The target was bacterial ribosome-binding factor A.

Target sequence: MESNRQKKISKILQQDLADILQGAARKGGLKGIIISVSKVSVTTDLSIAKVYLSVFPSGKADEILAGIKANTPLIKHEVSQRTKNQLRRTPNFMFFIDDSLDYIEKIDKSLKGIDNPINP

Starting nanobody, numbered sequentially along the chain: QVQLVESGGGMVQPGGSLRLSCAASGFTIRGYIMSWVRRAPGKGPEWVSTIIEILGLTSYADSVKGRFTISRDNAKNTLYLQMNSLKPEDTALYYCATSGYSESDDRLHWGQGTQVTVSS

All structures and changes in binding were computed predictions, and none was confirmed by experiment.

## Mutant 1: I54P and D105A

I54P in CDR2 and D105A in CDR3 were together predicted to strongly disfavor binding. Binder I54 had rested against target A24, L74 and I75, while D105 made a backbone hydrogen bond to target K27. The mutant could not be placed reliably on the target. Proline may have distorted CDR2, but the mutations were not tested separately, and neither was kept.

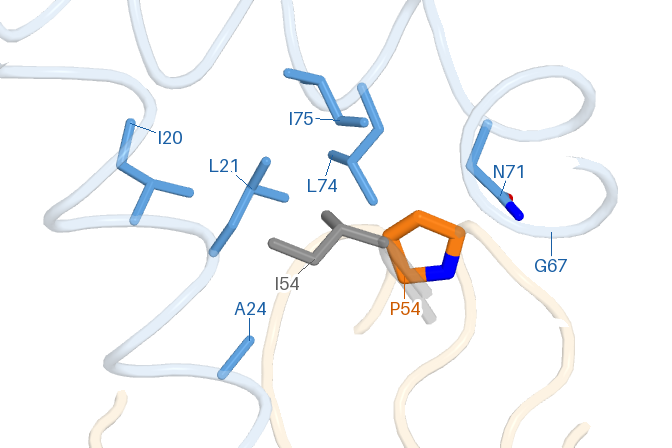
I54P overlaid on the earlier pose near target A24, L74 and I75, with the old side chain gray, the new one orange and target residues blue. Each close-up shows one of several predicted models, with close polar atoms joined by dashes; the text goes by what most predictions agree on, which may be fewer bonds.

## Mutant 2: Y101R

Introducing Y101R into CDR3 resulted in a predicted loss of binding. The tyrosine had touched target A24 and E78 and shared a backbone hydrogen bond with A24. Arginine formed a salt bridge with E78 but left A24, and binder S59 and G100 lost hydrogen bonds. The new charge pair and gains elsewhere apparently did not compensate, so tyrosine stayed.

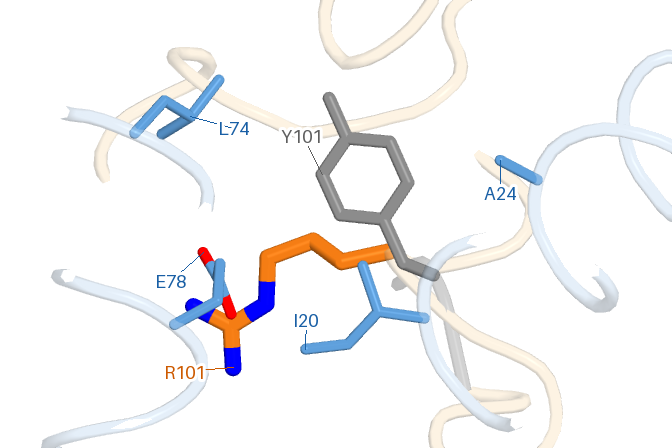
Y101R with target I20, A24, L74 and E78.

## Mutant 3: L55R

L55R in CDR2 was evaluated and predicted to bind far more weakly than the best design so far. Leucine had occupied a nonpolar patch formed by target A24, A25, I35 and I68. No dependable binding arrangement emerged with arginine, plausibly because burying a charge there is costly. Leucine was retained.

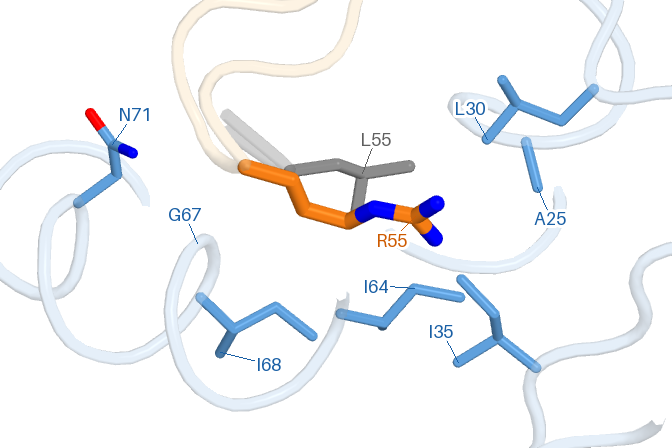
L55R overlaid on the earlier pose near target A25, I35 and I68.

## Mutant 4: E103I

Set against the best design so far, the CDR3 mutant E103I was a roughly equivalent binder in the model. Glutamate had touched target G23 and formed a salt bridge with target R26, whereas isoleucine lay against target Q22 and G23. The new packing may have offset the lost charge pair. The mutation was not adopted.

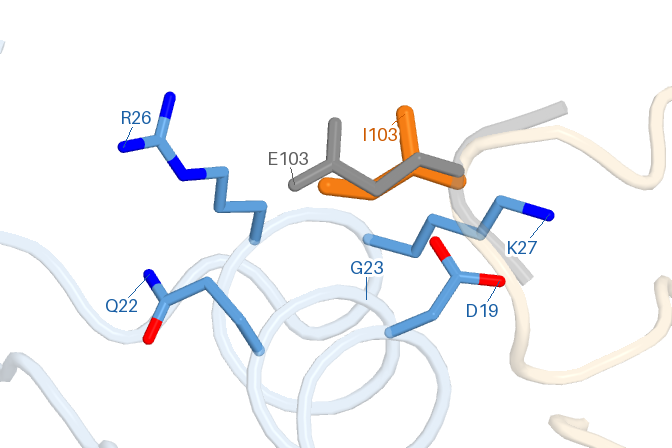
E103I with target Q22, G23 and R26.

## Mutant 5: I52V and E103W

With I52V in CDR2 and E103W in CDR3, the binder was expected to bind less tightly. The shorter valine kept target A24 and G28 but no longer reached L30. Tryptophan lay along target G23, R26 and K27 without the salt bridge. Either loss could have contributed, and both mutations were dropped.

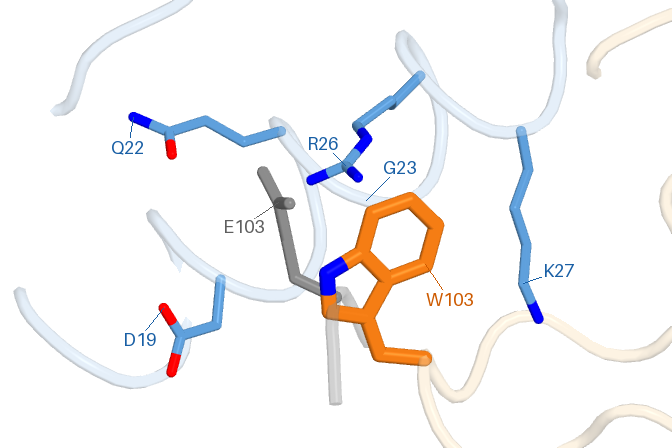
E103W with target G23, R26 and K27.

## Mutant 6: M34N

M34N in CDR1 was predicted to favor binding and was carried forward. Neither residue made steady contact with the target. Elsewhere, binder E103 gained a backbone hydrogen bond with target D19, binder S104 also bonded to D19, and binder R30 left target L74. The benefit was presumably indirect, perhaps through repositioning of the loops.

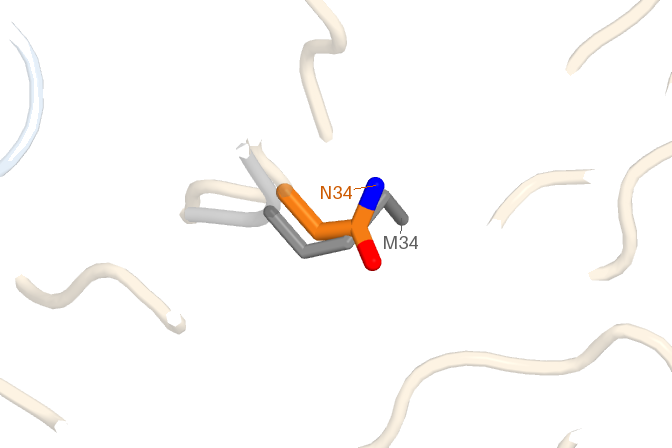
M34N, with no target residue close enough to be drawn.

## Mutant 7: I54V

When the binder took on I54V, the computed result was a loss of binding. Valine still met target L74 and I75 but lost A24, and the backbone hydrogen bond between binder Y101 and target A24 also disappeared. The extra carbon of isoleucine seemed to matter for the fit, and I54 was kept.

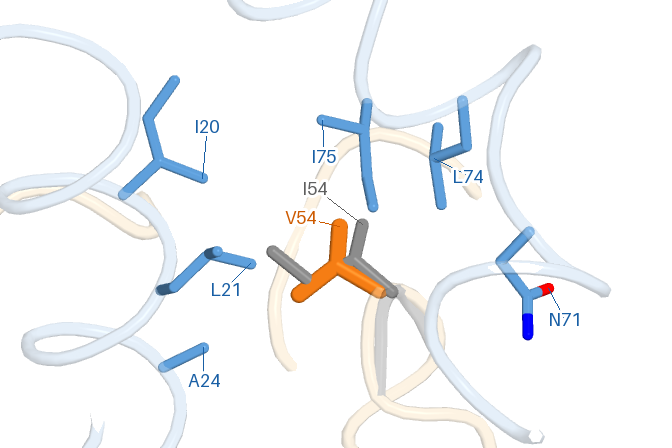
I54V with target A24, L74 and I75.

## Mutant 8: E103P

On evaluation, E103P was predicted to bind far more weakly and was rejected. Glutamate had paired with target R26 and bonded through its backbone to target D19, while proline only grazed target K27 and R82. Proline lacks both the charge and a backbone amide hydrogen, and its ring may have bent CDR3, since binder Y101 and S102 also lost contacts.

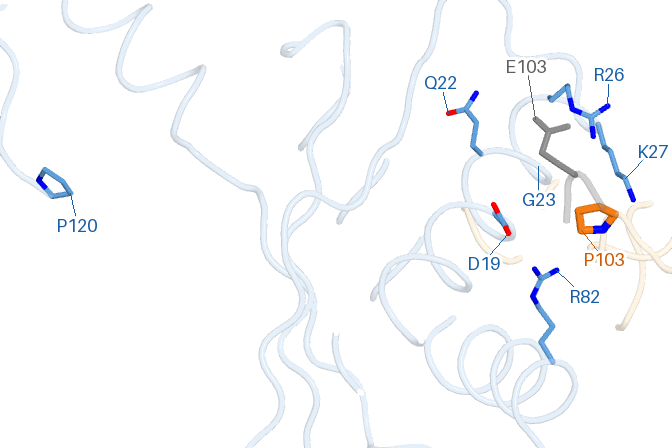
E103P with target D19, R26, K27 and R82.

## Mutant 9: L108S

The CDR3 mutant L108S was a stronger predicted binder and became the best design so far, retaining M34N. Neither leucine nor serine touched the target consistently, so the contacts did not explain the gain.

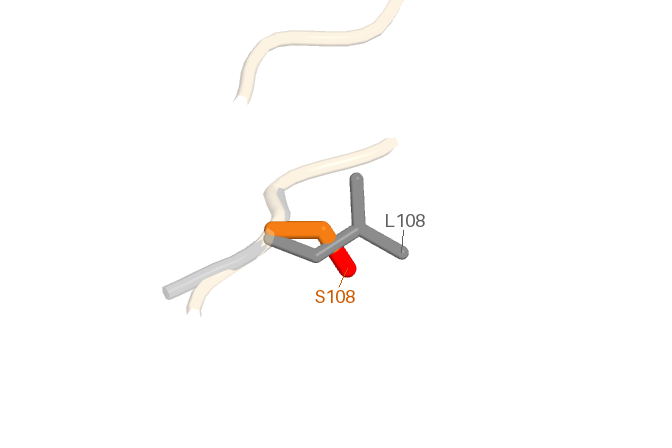
L108S, with no target residue near enough to be shown.

## Mutant 10: E53I and S102N

With E53I in CDR2 and S102N in CDR3, the binder was modelled as binding much less tightly. Position 53 kept its contacts with target N71 and L74. Asparagine lost the serine's hydrogen bond to target R82, and binder E103 lost its backbone bonding to target D19. This suggested a disturbance in CDR3, although neither mutation was isolated. Both were discarded.

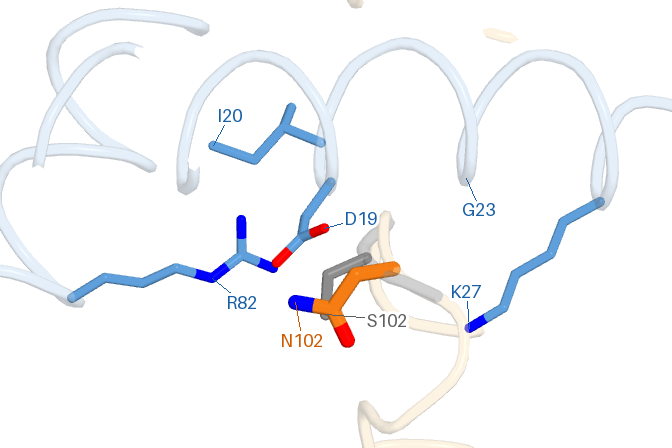
S102N with target D19, K27 and R82.

## Mutant 11: L57D and S104Y

L57D in CDR2 and S104Y in CDR3 strongly disfavored computed binding and were not kept. Leucine had leaned on target L30 and E63, and serine had hydrogen-bonded to target D19. No reliable complex was obtained. Aspartate may have been repelled by E63, or tyrosine may have been too bulky beside D19.

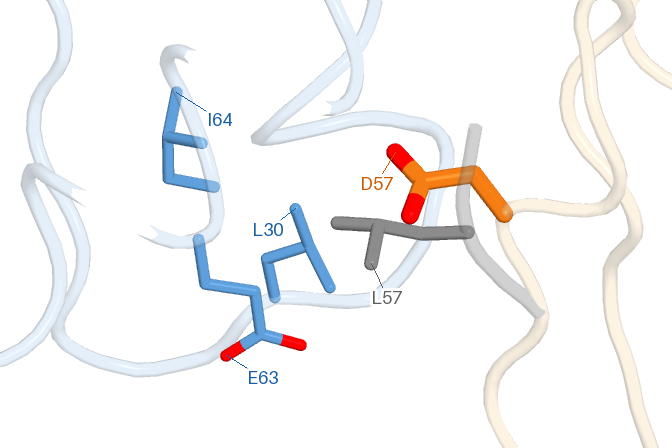
L57D overlaid on the earlier pose near target L30, E63 and I64.

## Mutant 12: E103P with S108 present

Adding E103P to the design that now carried L108S produced a predicted loss of binding, and glutamate stayed. Proline merely brushed target D19, G23 and K27, giving up the backbone bonding to D19 and the salt bridge with target R26. Binder S104 also lost its bond to D19, again suggesting that proline unsettled the loop.

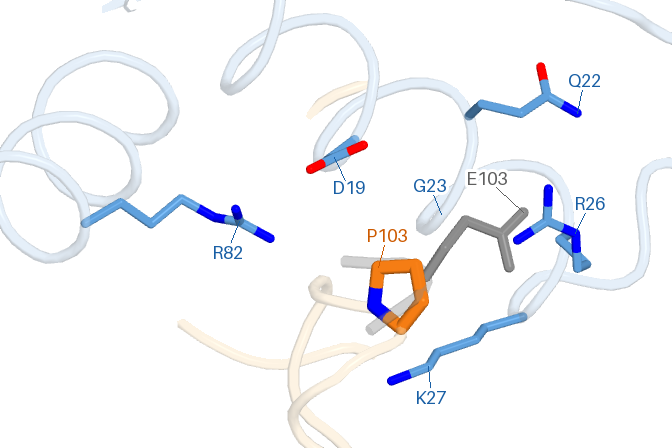
E103P with target D19, G23, R26 and K27.

## Mutant 13: I52E

I52E was evaluated and computed to bind more weakly than the best design so far. Isoleucine had covered target A24, G28 and L30, of which glutamate kept only A24. Binder T50 also lost contact with target G28. A carboxylate was probably a poor match for this nonpolar surface, and the mutation was set aside.

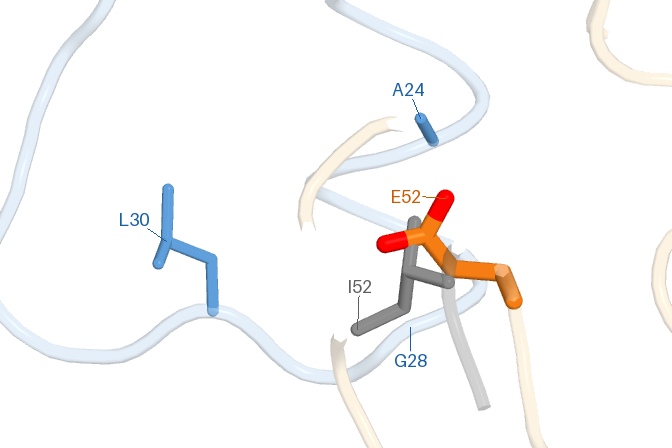
I52E with target A24, G28 and L30.

## Mutant 14: G56N and D105S

The mutant combining G56N in CDR2 with D105S in CDR3 was a much weaker predicted binder and was dropped. Asparagine settled against target G67, which glycine had only skimmed. However, serine lost the backbone hydrogen bond to target K27, and binder E103 lost its bonding to target D19. Either reduced backbone freedom in CDR2 or a shift in CDR3 could have been responsible.

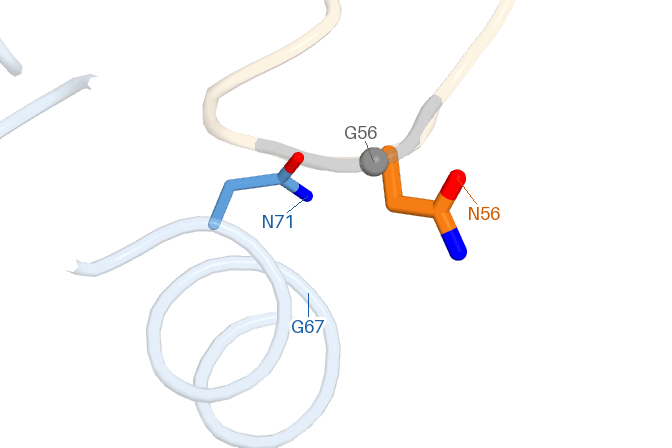
G56N with target G67 and N71.

## Mutant 15: E103K

With E103K, the binder was predicted to hold the target less tightly. Lysine placed a positive charge beside target R26, where glutamate had formed a salt bridge, and the hydrogen bonds from binder positions 103 and 104 to target D19 were lost. Since uncharged isoleucine had been tolerated earlier, repulsion was a plausible cause. Glutamate was retained.

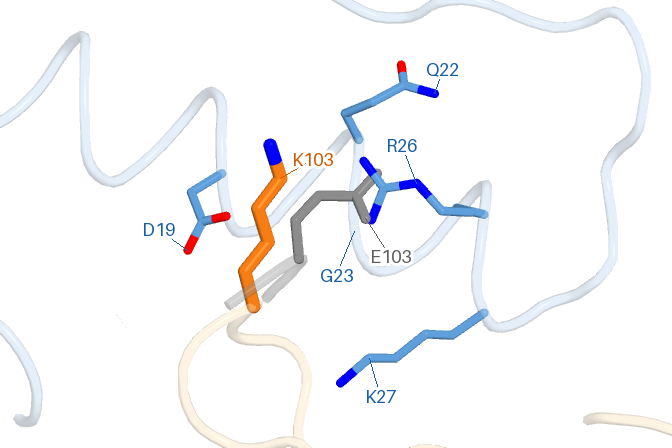
E103K with target D19, G23 and R26.

## Mutant 16: I54Y

I54Y was computed to strongly disfavor binding and was rejected. Tyrosine kept target L74 and I75 and reached I20 and E78, but lost A24, while binder Y101 lost its contact with E78. Taken with the valine result, this suggested a site suited to the size and shape of isoleucine.

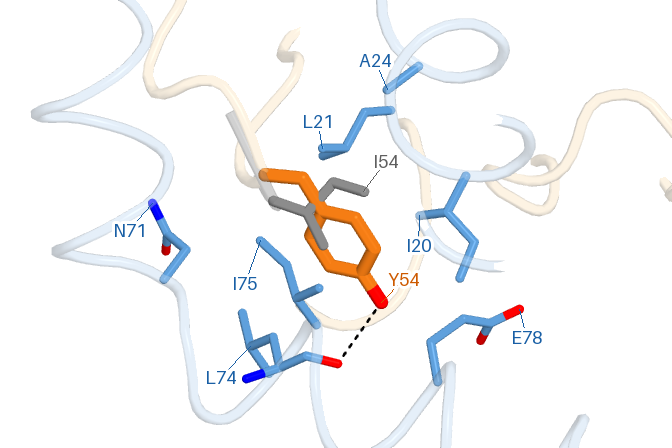
I54Y with target I20, A24, L74, I75 and E78.

## Mutant 17: I33V and E103P

Introducing I33V in CDR1 together with E103P led to a large predicted loss of binding. Valine preserved the contact with target K27. Proline rested against target D19 and G23 but made neither the backbone bonds to D19 nor the salt bridge to target R26. Proline alone had already been unfavorable, though valine may have added to the loss. Neither was kept.

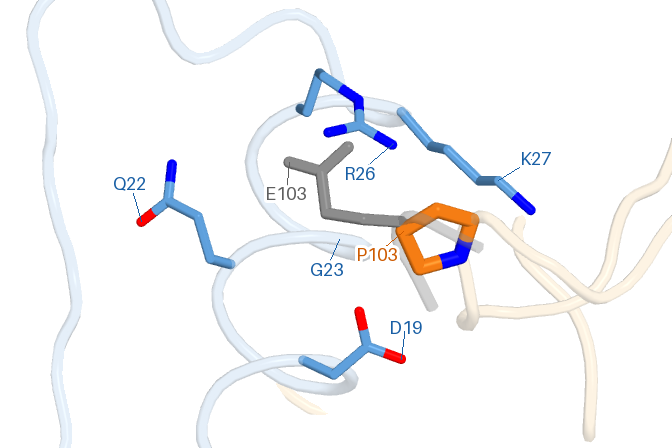
E103P with target D19, G23 and R26.

## Mutant 18: I33L and E103D

Evaluated together, I33L and E103D gave stronger predicted binding, and both were carried forward. Leucine stayed against target K27. The shorter aspartate kept the salt bridge with target R26 but shed the other contacts of glutamate. Binder R107 gained a salt bridge with target E78, although binder D105 also came near that like charge. The new pairing may have helped, but neither mutation could be credited alone.

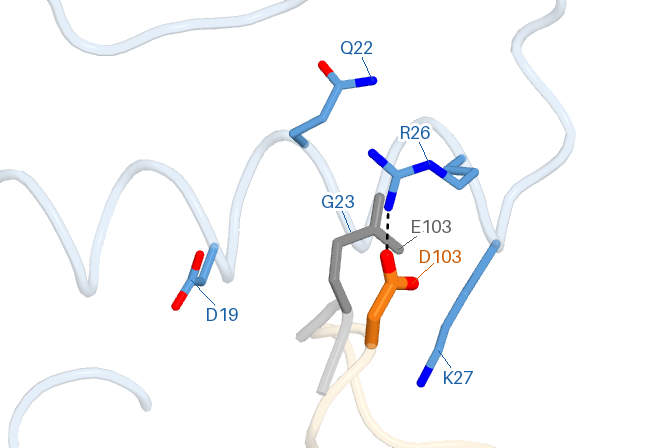
E103D with target D19, G23 and R26.

## Mutant 19: Y101I

Compared with the best design so far, Y101I was a weaker binder in the model and was not adopted. Isoleucine kept the backbone hydrogen bond with target A24 and still touched target E78. However, it no longer packed against A24, and binder R107 lost its salt bridge. Arginine had also lost that packing, suggesting that tyrosine better spanned A24 and E78.

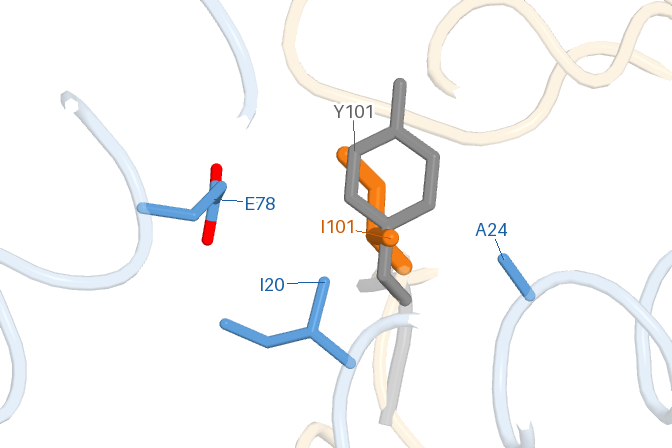
Y101I with target I20, A24 and E78.

## Final design

The best design overall was mutant 18, carrying I33L, M34N, E103D and L108S. It was predicted to bind far better than the starting nanobody, and its interface was modelled with confidence.

Final sequence: QVQLVESGGGMVQPGGSLRLSCAASGFTIRGYLNSWVRRAPGKGPEWVSTIIEILGLTSYADSVKGRFTISRDNAKNTLYLQMNSLKPEDTALYYCATSGYSDSDDRSHWGQGTQVTVSS

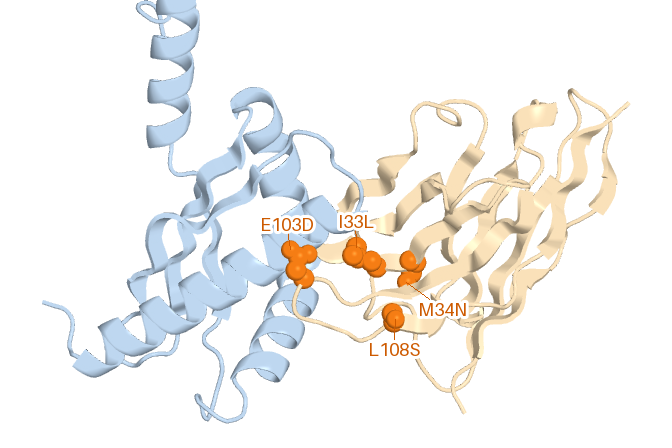
The final complex, with the target pale blue, the binder pale orange and the side chains changed by I33L, M34N, E103D and L108S as orange spheres.

## What the predictions favored

The predictions favored aliphatic side chains in CDR2: I52 against target A24, G28 and L30; I54 against target A24, L74 and I75; L55 against target A24, A25, I35 and I68; and L57 against target L30 and E63.

In CDR3, they favored tyrosine at 101 spanning target A24 and E78, and a more polar set of contacts around it. The best design used a small hydroxyl side chain at 102 for target R82, an acid at 103 for target R26 and arginine at 107 for target E78, although isoleucine was tolerated at 103 in the starting design. Target K27 was held by aliphatic binder L33 and by backbone hydrogen bonds from binder G100, S102 and D105. Away from direct contact, polar N34 and S108 were preferred to the original hydrophobic residues.

The binder changes to avoid were charge at 52 or 55, a smaller or aromatic residue at 54, arginine or isoleucine at 101, and proline or positive charge at 103. Mutations at 53, 56, 57, 102, 104 and 105 were tested only in unfavorable pairs, so the case against each was less certain.